Mutating a minibinder against a Ralstonia Knr4/Smi1-like domain-containing protein

Target sequence: MAPGYVVLWPVDKIADYNSDFEIETYAPGFVAFGGNGGGELLVFDLTGAVFMLPMIGMEPQYARRIAESFQDLAKRFQV

Starting binder, 81 residues: ERLKVVLIAAEEDEDGVLEIEFAPINVDEEEEDEIYAAYEEEFEEVESIEEFERKFDEFAEEQRKKYPNIIFLYMALPASQ

Here is the predicted structure of the unmutated complex.
Amino acid sequence: MAPGYVVLWPVDKIADYNSDFEIETYAPGFVAFGGNGGGELLVFDLTGAVFMLPMIGMEPQYARRIAESFQDLAKRFQV
Amino acid sequence: ERLKVVLIAAEEDEDGVLEIEFAPINVDEEEEDEIYAAYEEEFEEVESIEEFERKFDEFAEEQRKKYPNIIFLYMALPASQ
């Protein structure tokens, strides 16, 4: 299920936030780039598909695919 | 080993002006410098989201030949209608 709200991090902060959330430790194979404002991160997998990933109890098996690409996701939030 | 990613983002403002940004993640300094130099050259005159996407596909394909362990991703945000 796609989120109803998207927050995109500033590009120059993305690396720092991935480090702060310890993504490589708790969800290897993903890169976070934003969030839904409600306790989940927006992340890419290695192919560029977009998933929602919970911040609390973060594990890769809890990632839910919500879009095939960032472009597909962006269409839902740009009118 | 840490996942290496180069993320390139393009955002189009209300006037149709395109801003393009480069975000390396876990990339070594030497790799970053070489990739950034190629990035600057390829994206210097890109003026639309459609052109950006085509250039990114070509750029990423070429860079993967040199850096098979780096993942190249993009974000493209067109202006609101």

The site is a largely hydrophobic patch on the target. From the binder's third strand, Ile71, Leu73, Met75 and Leu77 cover target Leu46, Phe44, Phe33, Phe70 and Leu8. The first and second strands meet target Val31, Val11 and Ala15, and binder Arg2 forms a salt bridge with target Glu24. All structures and binding effects here are computed predictions, not measurements. Each round mutates the parent sequence, meaning the best binder so far.

Round 1. How do phenylalanine in place of Met75 and glycine in place of Ala79 affect binding? Result: negatively, by prediction. On the third strand, Phe75 keeps methionine's aromatic partners and adds target Val11 and Ile14, while loop residue 79 loses its faint touch on target Gln78. Even a new hydrogen bond from binder Glu53 to target Gln71 brings no net benefit, so added contacts alone are a poor guide.

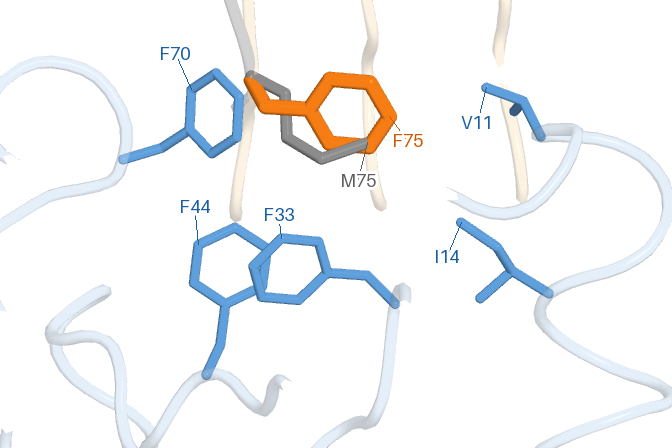
Phenylalanine (orange) in place of Met75 (gray), with target Val11, Ile14, Phe33, Phe44 and Phe70 (blue). The close-ups each come from a single predicted structure, whose polar contacts are dashed; the description keeps to bonds found in a majority of the models.

Round 2. Is binding preserved, improved or reduced with phenylalanine in place of Ala9 and tryptophan in place of Leu77? Result: preserved, in the model. Phe9, on the first strand, rests against target Leu8 and Val11, and Trp77 adds target Ala74 and Phe77 to leucine's contacts. The rings reach further without evident advantage, and the parent sequence stays.

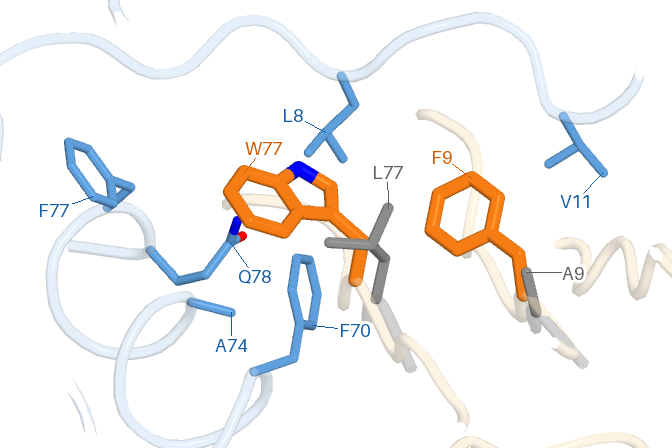
Tryptophan in place of Leu77 and phenylalanine in place of Ala9, near target Leu8, Val11, Phe70 and Phe77.

Round 3. Does the variant with phenylalanine in place of Leu7 and proline in place of Ile25 retain less affinity than the parent sequence? Result: yes, far less is predicted, and no reliable complex emerges. Leu7 only grazes target Ile14 and Phe44 in the parent, while Ile25 lies against target Ala15. Proline may disrupt the second strand's backbone hydrogen bonding, or the ring may crowd the interface.

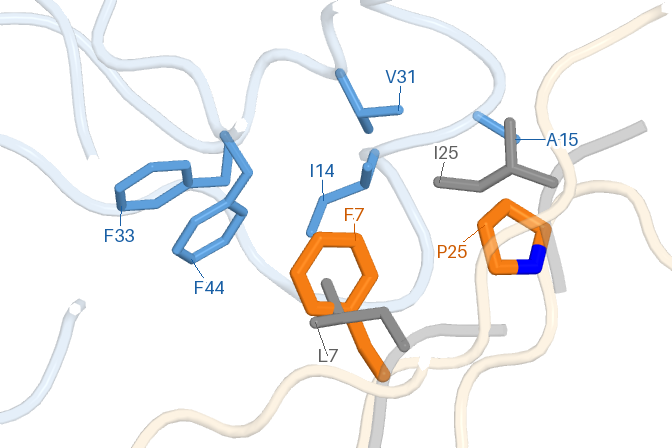
Phenylalanine in place of Leu7 and proline in place of Ile25, with target Ile14, Ala15 and Phe44.

Round 4. With leucine in place of Glu21 and valine in place of Met75, is the binder expected to keep, gain or lose binding? Result: it is expected to lose a great deal, and its placement becomes uncertain. In the parent, second-strand Glu21 meets target Val11, and Met75 reaches target Phe33, Phe44 and Phe70. Valine may be too short for that aromatic cluster, though either mutation could be responsible.

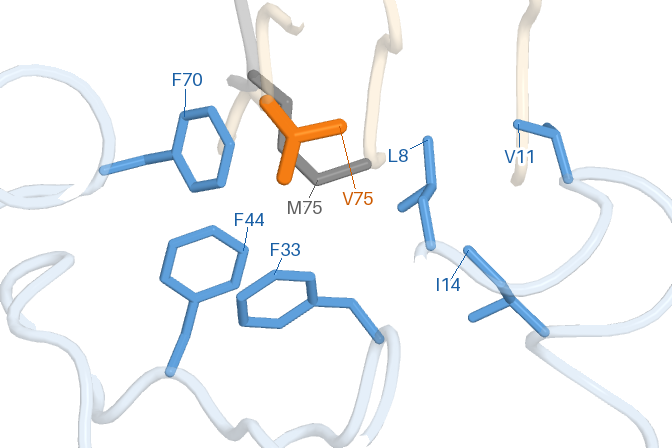
Valine in place of Met75, with target Phe33, Phe44 and Phe70.

Round 5. Which binds more tightly, the parent sequence or a variant with tyrosine in place of Glu21 and isoleucine in place of Met75? Result: the parent, by a wide predicted margin. Both new side chains keep their predecessors' partners, but binder Ile71 loses contact with target Leu46. A branched isoleucine or bulky tyrosine could be shifting how the strands sit.

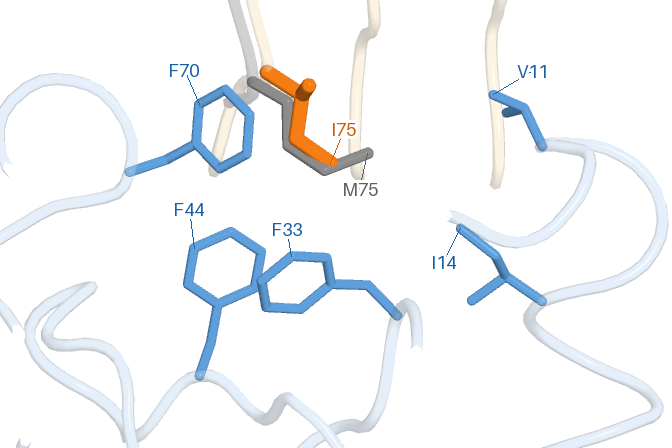
Isoleucine in place of Met75, beside target Phe33, Phe44 and Phe70.

Round 6. Does a variant with glutamate in place of both Leu3 and Tyr74 bind more tightly than the parent sequence? Result: yes, it is predicted to, and it becomes the new parent. Loop residue Glu3 keeps target Leu46 but gives up Gly29, while third-strand position 74 still only skims target Phe44 and Phe70. Binder Leu7 gains target Ile14, and binder Leu77 loosens from target Phe70. Both mutated positions may be exposed enough to suit a charge, but the contacts do not clearly explain the gain.

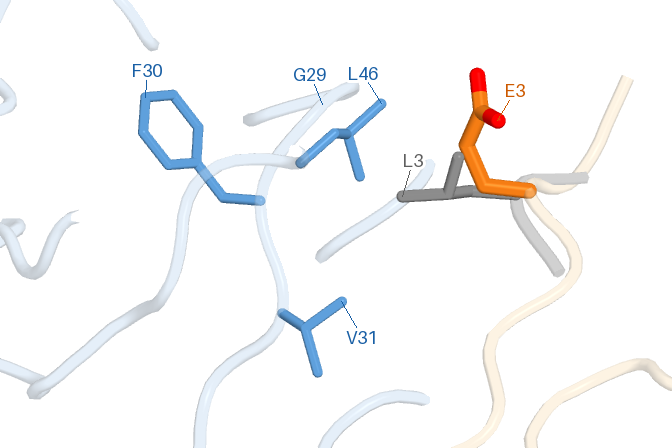
Glutamate in place of Leu3, with target Gly29, Val31 and Leu46.

Round 7. How would you describe the impact of tyrosine in place of Ala23 and aspartate in place of Ile71? Result: strongly negative, by prediction, with no dependable binding arrangement. In the parent, second-strand Ala23 just brushes target Val11, and Ile71 leans on target Leu46. Tyrosine may lack room, and aspartate would put a charge against a hydrophobic partner.

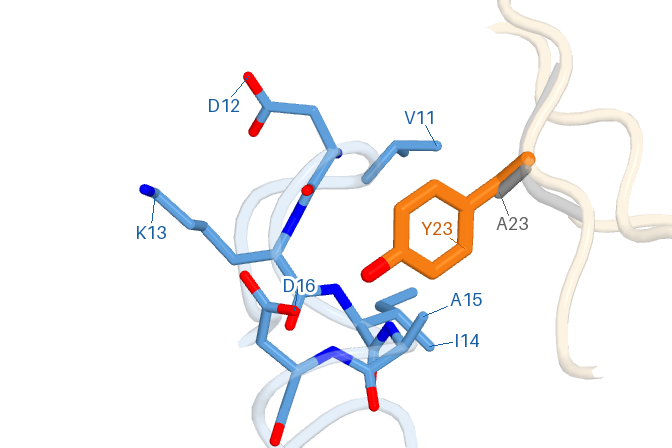
Tyrosine in place of Ala23, laid onto the parent's pose, near target Val11, Asp12 and Ala15.

Round 8. Is binding preserved, improved or reduced with leucine in place of Glu3 and phenylalanine in place of Met75? Result: greatly reduced, in the model. Restored Leu3 still meets target Leu46, Phe75 keeps the aromatic cluster, and binder Leu77 regains target Phe70. These contacts leave the loss unexplained, although Phe75 again appears in a weaker design.

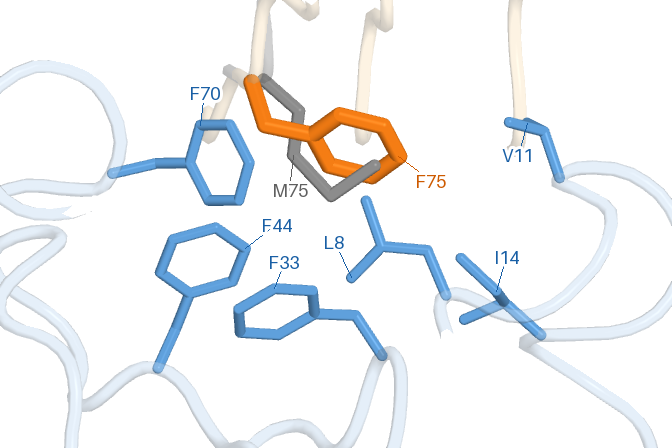
Phenylalanine in place of Met75, among target Leu8, Phe33, Phe44 and Phe70.

Round 9. Does the variant with lysine in place of Leu73 and glutamate in place of Ala76 retain less affinity than the parent sequence? Result: yes, much less is expected, and the binder cannot be placed with confidence. The parent's Leu73 nestles against target Val31 and Phe44, while Ala76, on the same strand, lightly touches target Phe70 and Ala74. Burying lysine's charge is a plausible cost, and glutamate may contribute.

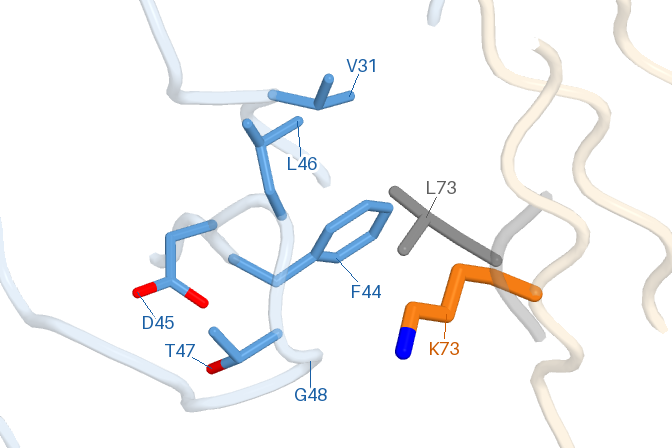
Lysine in place of Leu73, with target Val31, Phe44 and Leu46.

Round 10. Should we expect binding to be kept, gained or lost with arginine in place of Glu11 and leucine in place of Ala76? Result: a large loss is predicted. First-strand position 11 has no lasting target contact before or after. Leu76 engages target Gln71 and binder Leu77 recovers target Phe70, but binder Leu7 leaves target Ile14. Extra bulk at 76 might tilt the sheet.

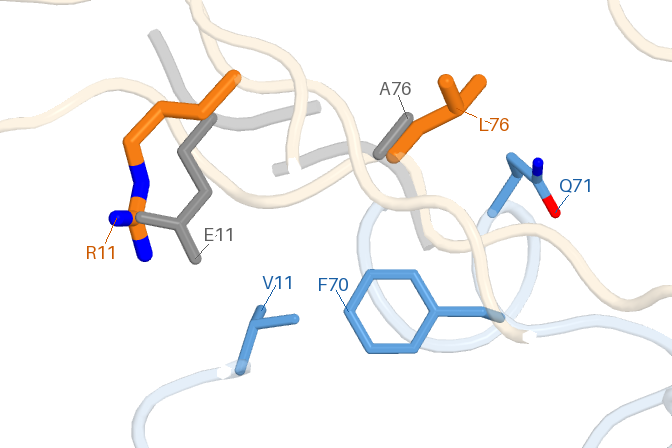
Leucine in place of Ala76 and arginine in place of Glu11, with target Val11, Phe70 and Gln71.

Round 11. Compare the parent sequence with a variant carrying isoleucine in place of both Pro24 and Leu77: which binds more tightly? Result: the variant, by prediction, and it becomes the parent. Ile77 settles against target Leu8 and Phe70, which leucine only grazes in the outgoing parent. Position 24 remains marginal to target Ala15, but binder Ile25 gains target Asn18, while binder Arg2 lies less closely on target Glu24. Isoleucine favors strands and, unlike proline, has a backbone NH, so either mutation could help.

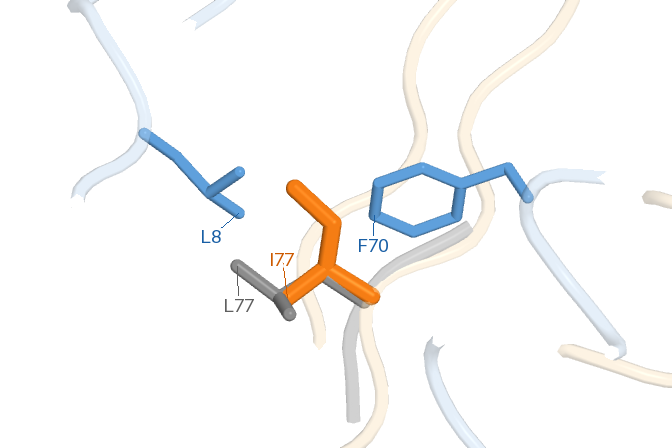
Isoleucine in place of Leu77, with target Leu8 and Phe70.

Round 12. Does a variant with phenylalanine in place of Met75 and tyrosine in place of Ala76 bind more tightly than the parent sequence? Result: no, modelled binding is far weaker. Position 75 loses target Phe33, Tyr76 picks up target Gln71, and binder Ile25 parts from target Asn18. Consecutive rings may be too bulky for this stretch of the third strand to seat well.

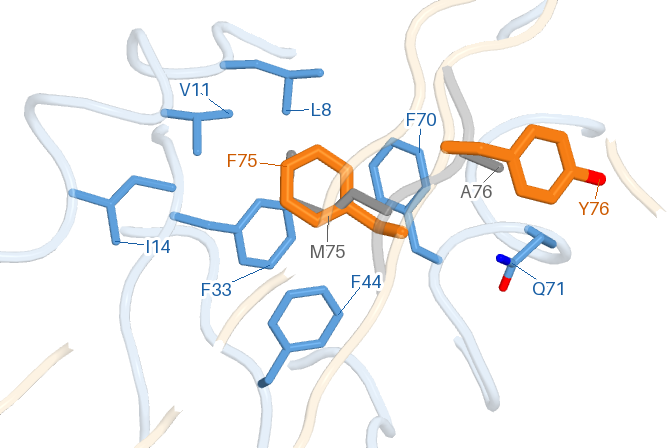
Phenylalanine in place of Met75 and tyrosine in place of Ala76, with target Phe33, Phe44, Phe70 and Gln71.

Round 13. What is the impact of leucine in place of Ala9 and valine in place of Ile71? Result: negative, by prediction. Leu9 makes fuller contact with target Val11 and the shorter Val71 still reaches target Leu46. Binder Met75 adds target Leu8, but binder Leu7 loses target Ile14, as in round 10, which suggests that this contact is worth keeping.

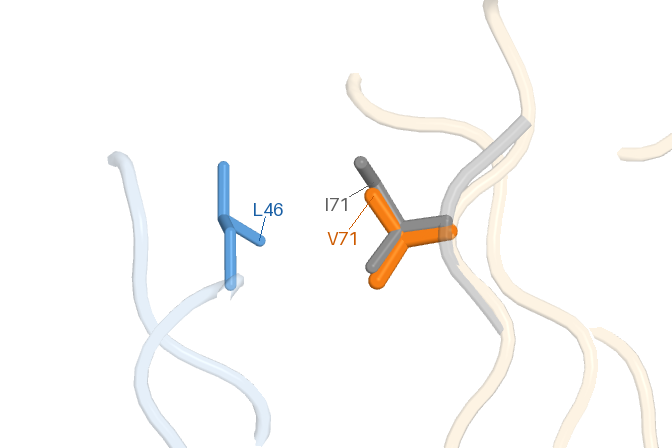
Valine in place of Ile71, beside target Leu46.

Round 14. Is binding preserved, improved or reduced with alanine in place of Glu11 and methionine in place of Leu73? Result: sharply reduced in the model, with no trustworthy complex. The parent's Glu11 scarcely reaches target Val11, whereas Leu73 sits on target Val31 and Phe44. Leucine's shape may matter as well as its hydrophobicity, though a role for Glu11 cannot be excluded.

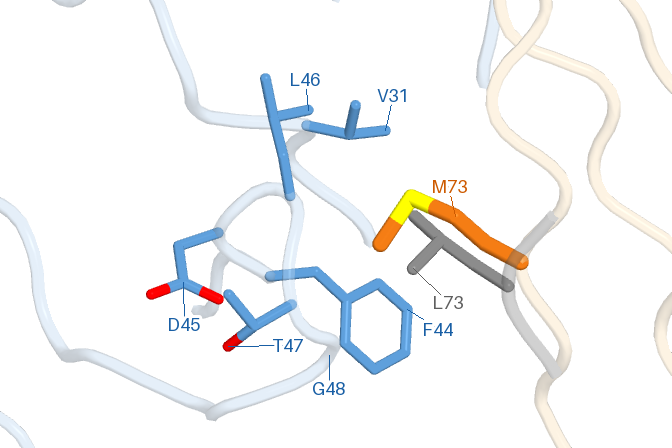
Methionine in place of Leu73, with target Val31, Phe44 and Leu46.

Round 15. Does the variant with alanine in place of Ile25 and threonine in place of Ile77 retain less affinity than the parent sequence? Result: yes, far less is predicted, and its position on the target is unresolved. Ile25 contacts target Ala15 and Asn18 in the parent, and Ile77 contacts target Leu8 and Phe70. Shortening one and making the other polar probably removes useful nonpolar surface.

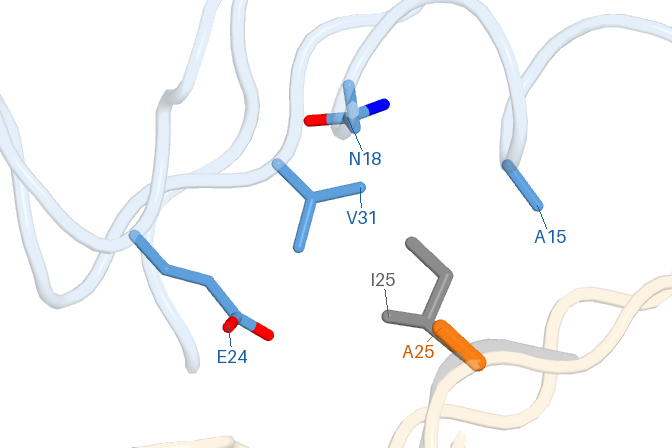
Alanine in place of Ile25, laid onto the parent's pose, near target Ala15, Asn18, Glu24 and Val31.

Round 16. With aspartate in place of both Glu21 and Ala76, is the binder expected to keep, gain or lose binding? Result: it is expected to lose binding. Asp21 still meets target Val11, and Asp76 only brushes target Phe70 and Gln71. The contacts reveal little, though a charge near the target's aromatic cluster may be unfavorable.

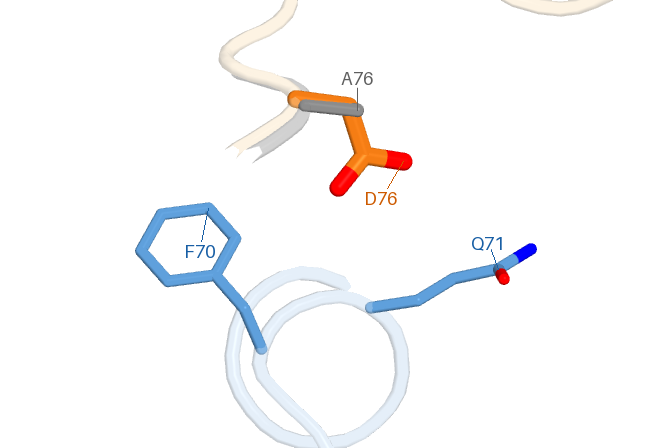
Aspartate in place of Ala76, with target Phe70 and Gln71.

The best design overall comes from round 11 and carries Glu3, Ile24, Glu74 and Ile77. It is predicted to bind better than the start, with a confidently modelled interface.

Final sequence: EREKVVLIAAEEDEDGVLEIEFAIINVDEEEEDEIYAAYEEEFEEVESIEEFERKFDEFAEEQRKKYPNIIFLEMAIPASQ

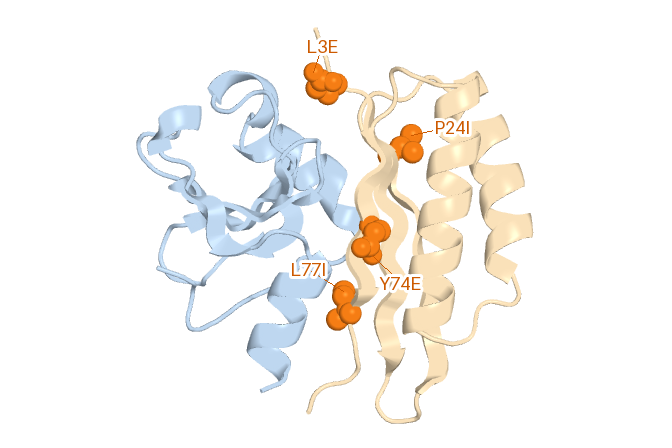
The final complex, with the target pale blue, the binder pale orange and side chains that differ from the start as orange spheres.

What does this target want from a binder? The predictions favor a row of hydrophobic side chains on the third strand: Ile71 against target Leu46, Leu73 against target Val31 and Phe44, flexible Met75 among target Phe33, Phe44 and Phe70, and Ile77 against target Leu8 and Phe70. Position 77 also appears to tolerate tryptophan. Binder Val5, Leu7, Glu21 and Ile25 extend the interface over target Val31, Ile14, Val11 and Ala15, respectively. At the edge, target Glu24 takes a salt bridge from binder Arg2 and a hydrogen bond from binder Asn26.

The favored designs keep a small alanine at binder position 76 and accommodate glutamate at 3 and 74 and isoleucine at 24. The predictions disfavor variants that replace Met75 with phenylalanine, valine or isoleucine, put charge at 71, 73 or 76, swap Leu73 for methionine, put threonine at 77, or trade Ile25 for alanine or proline. Because mutations come in pairs, each single-position preference is an inference, but together they suggest that a close hydrophobic fit counts for more than added bulk.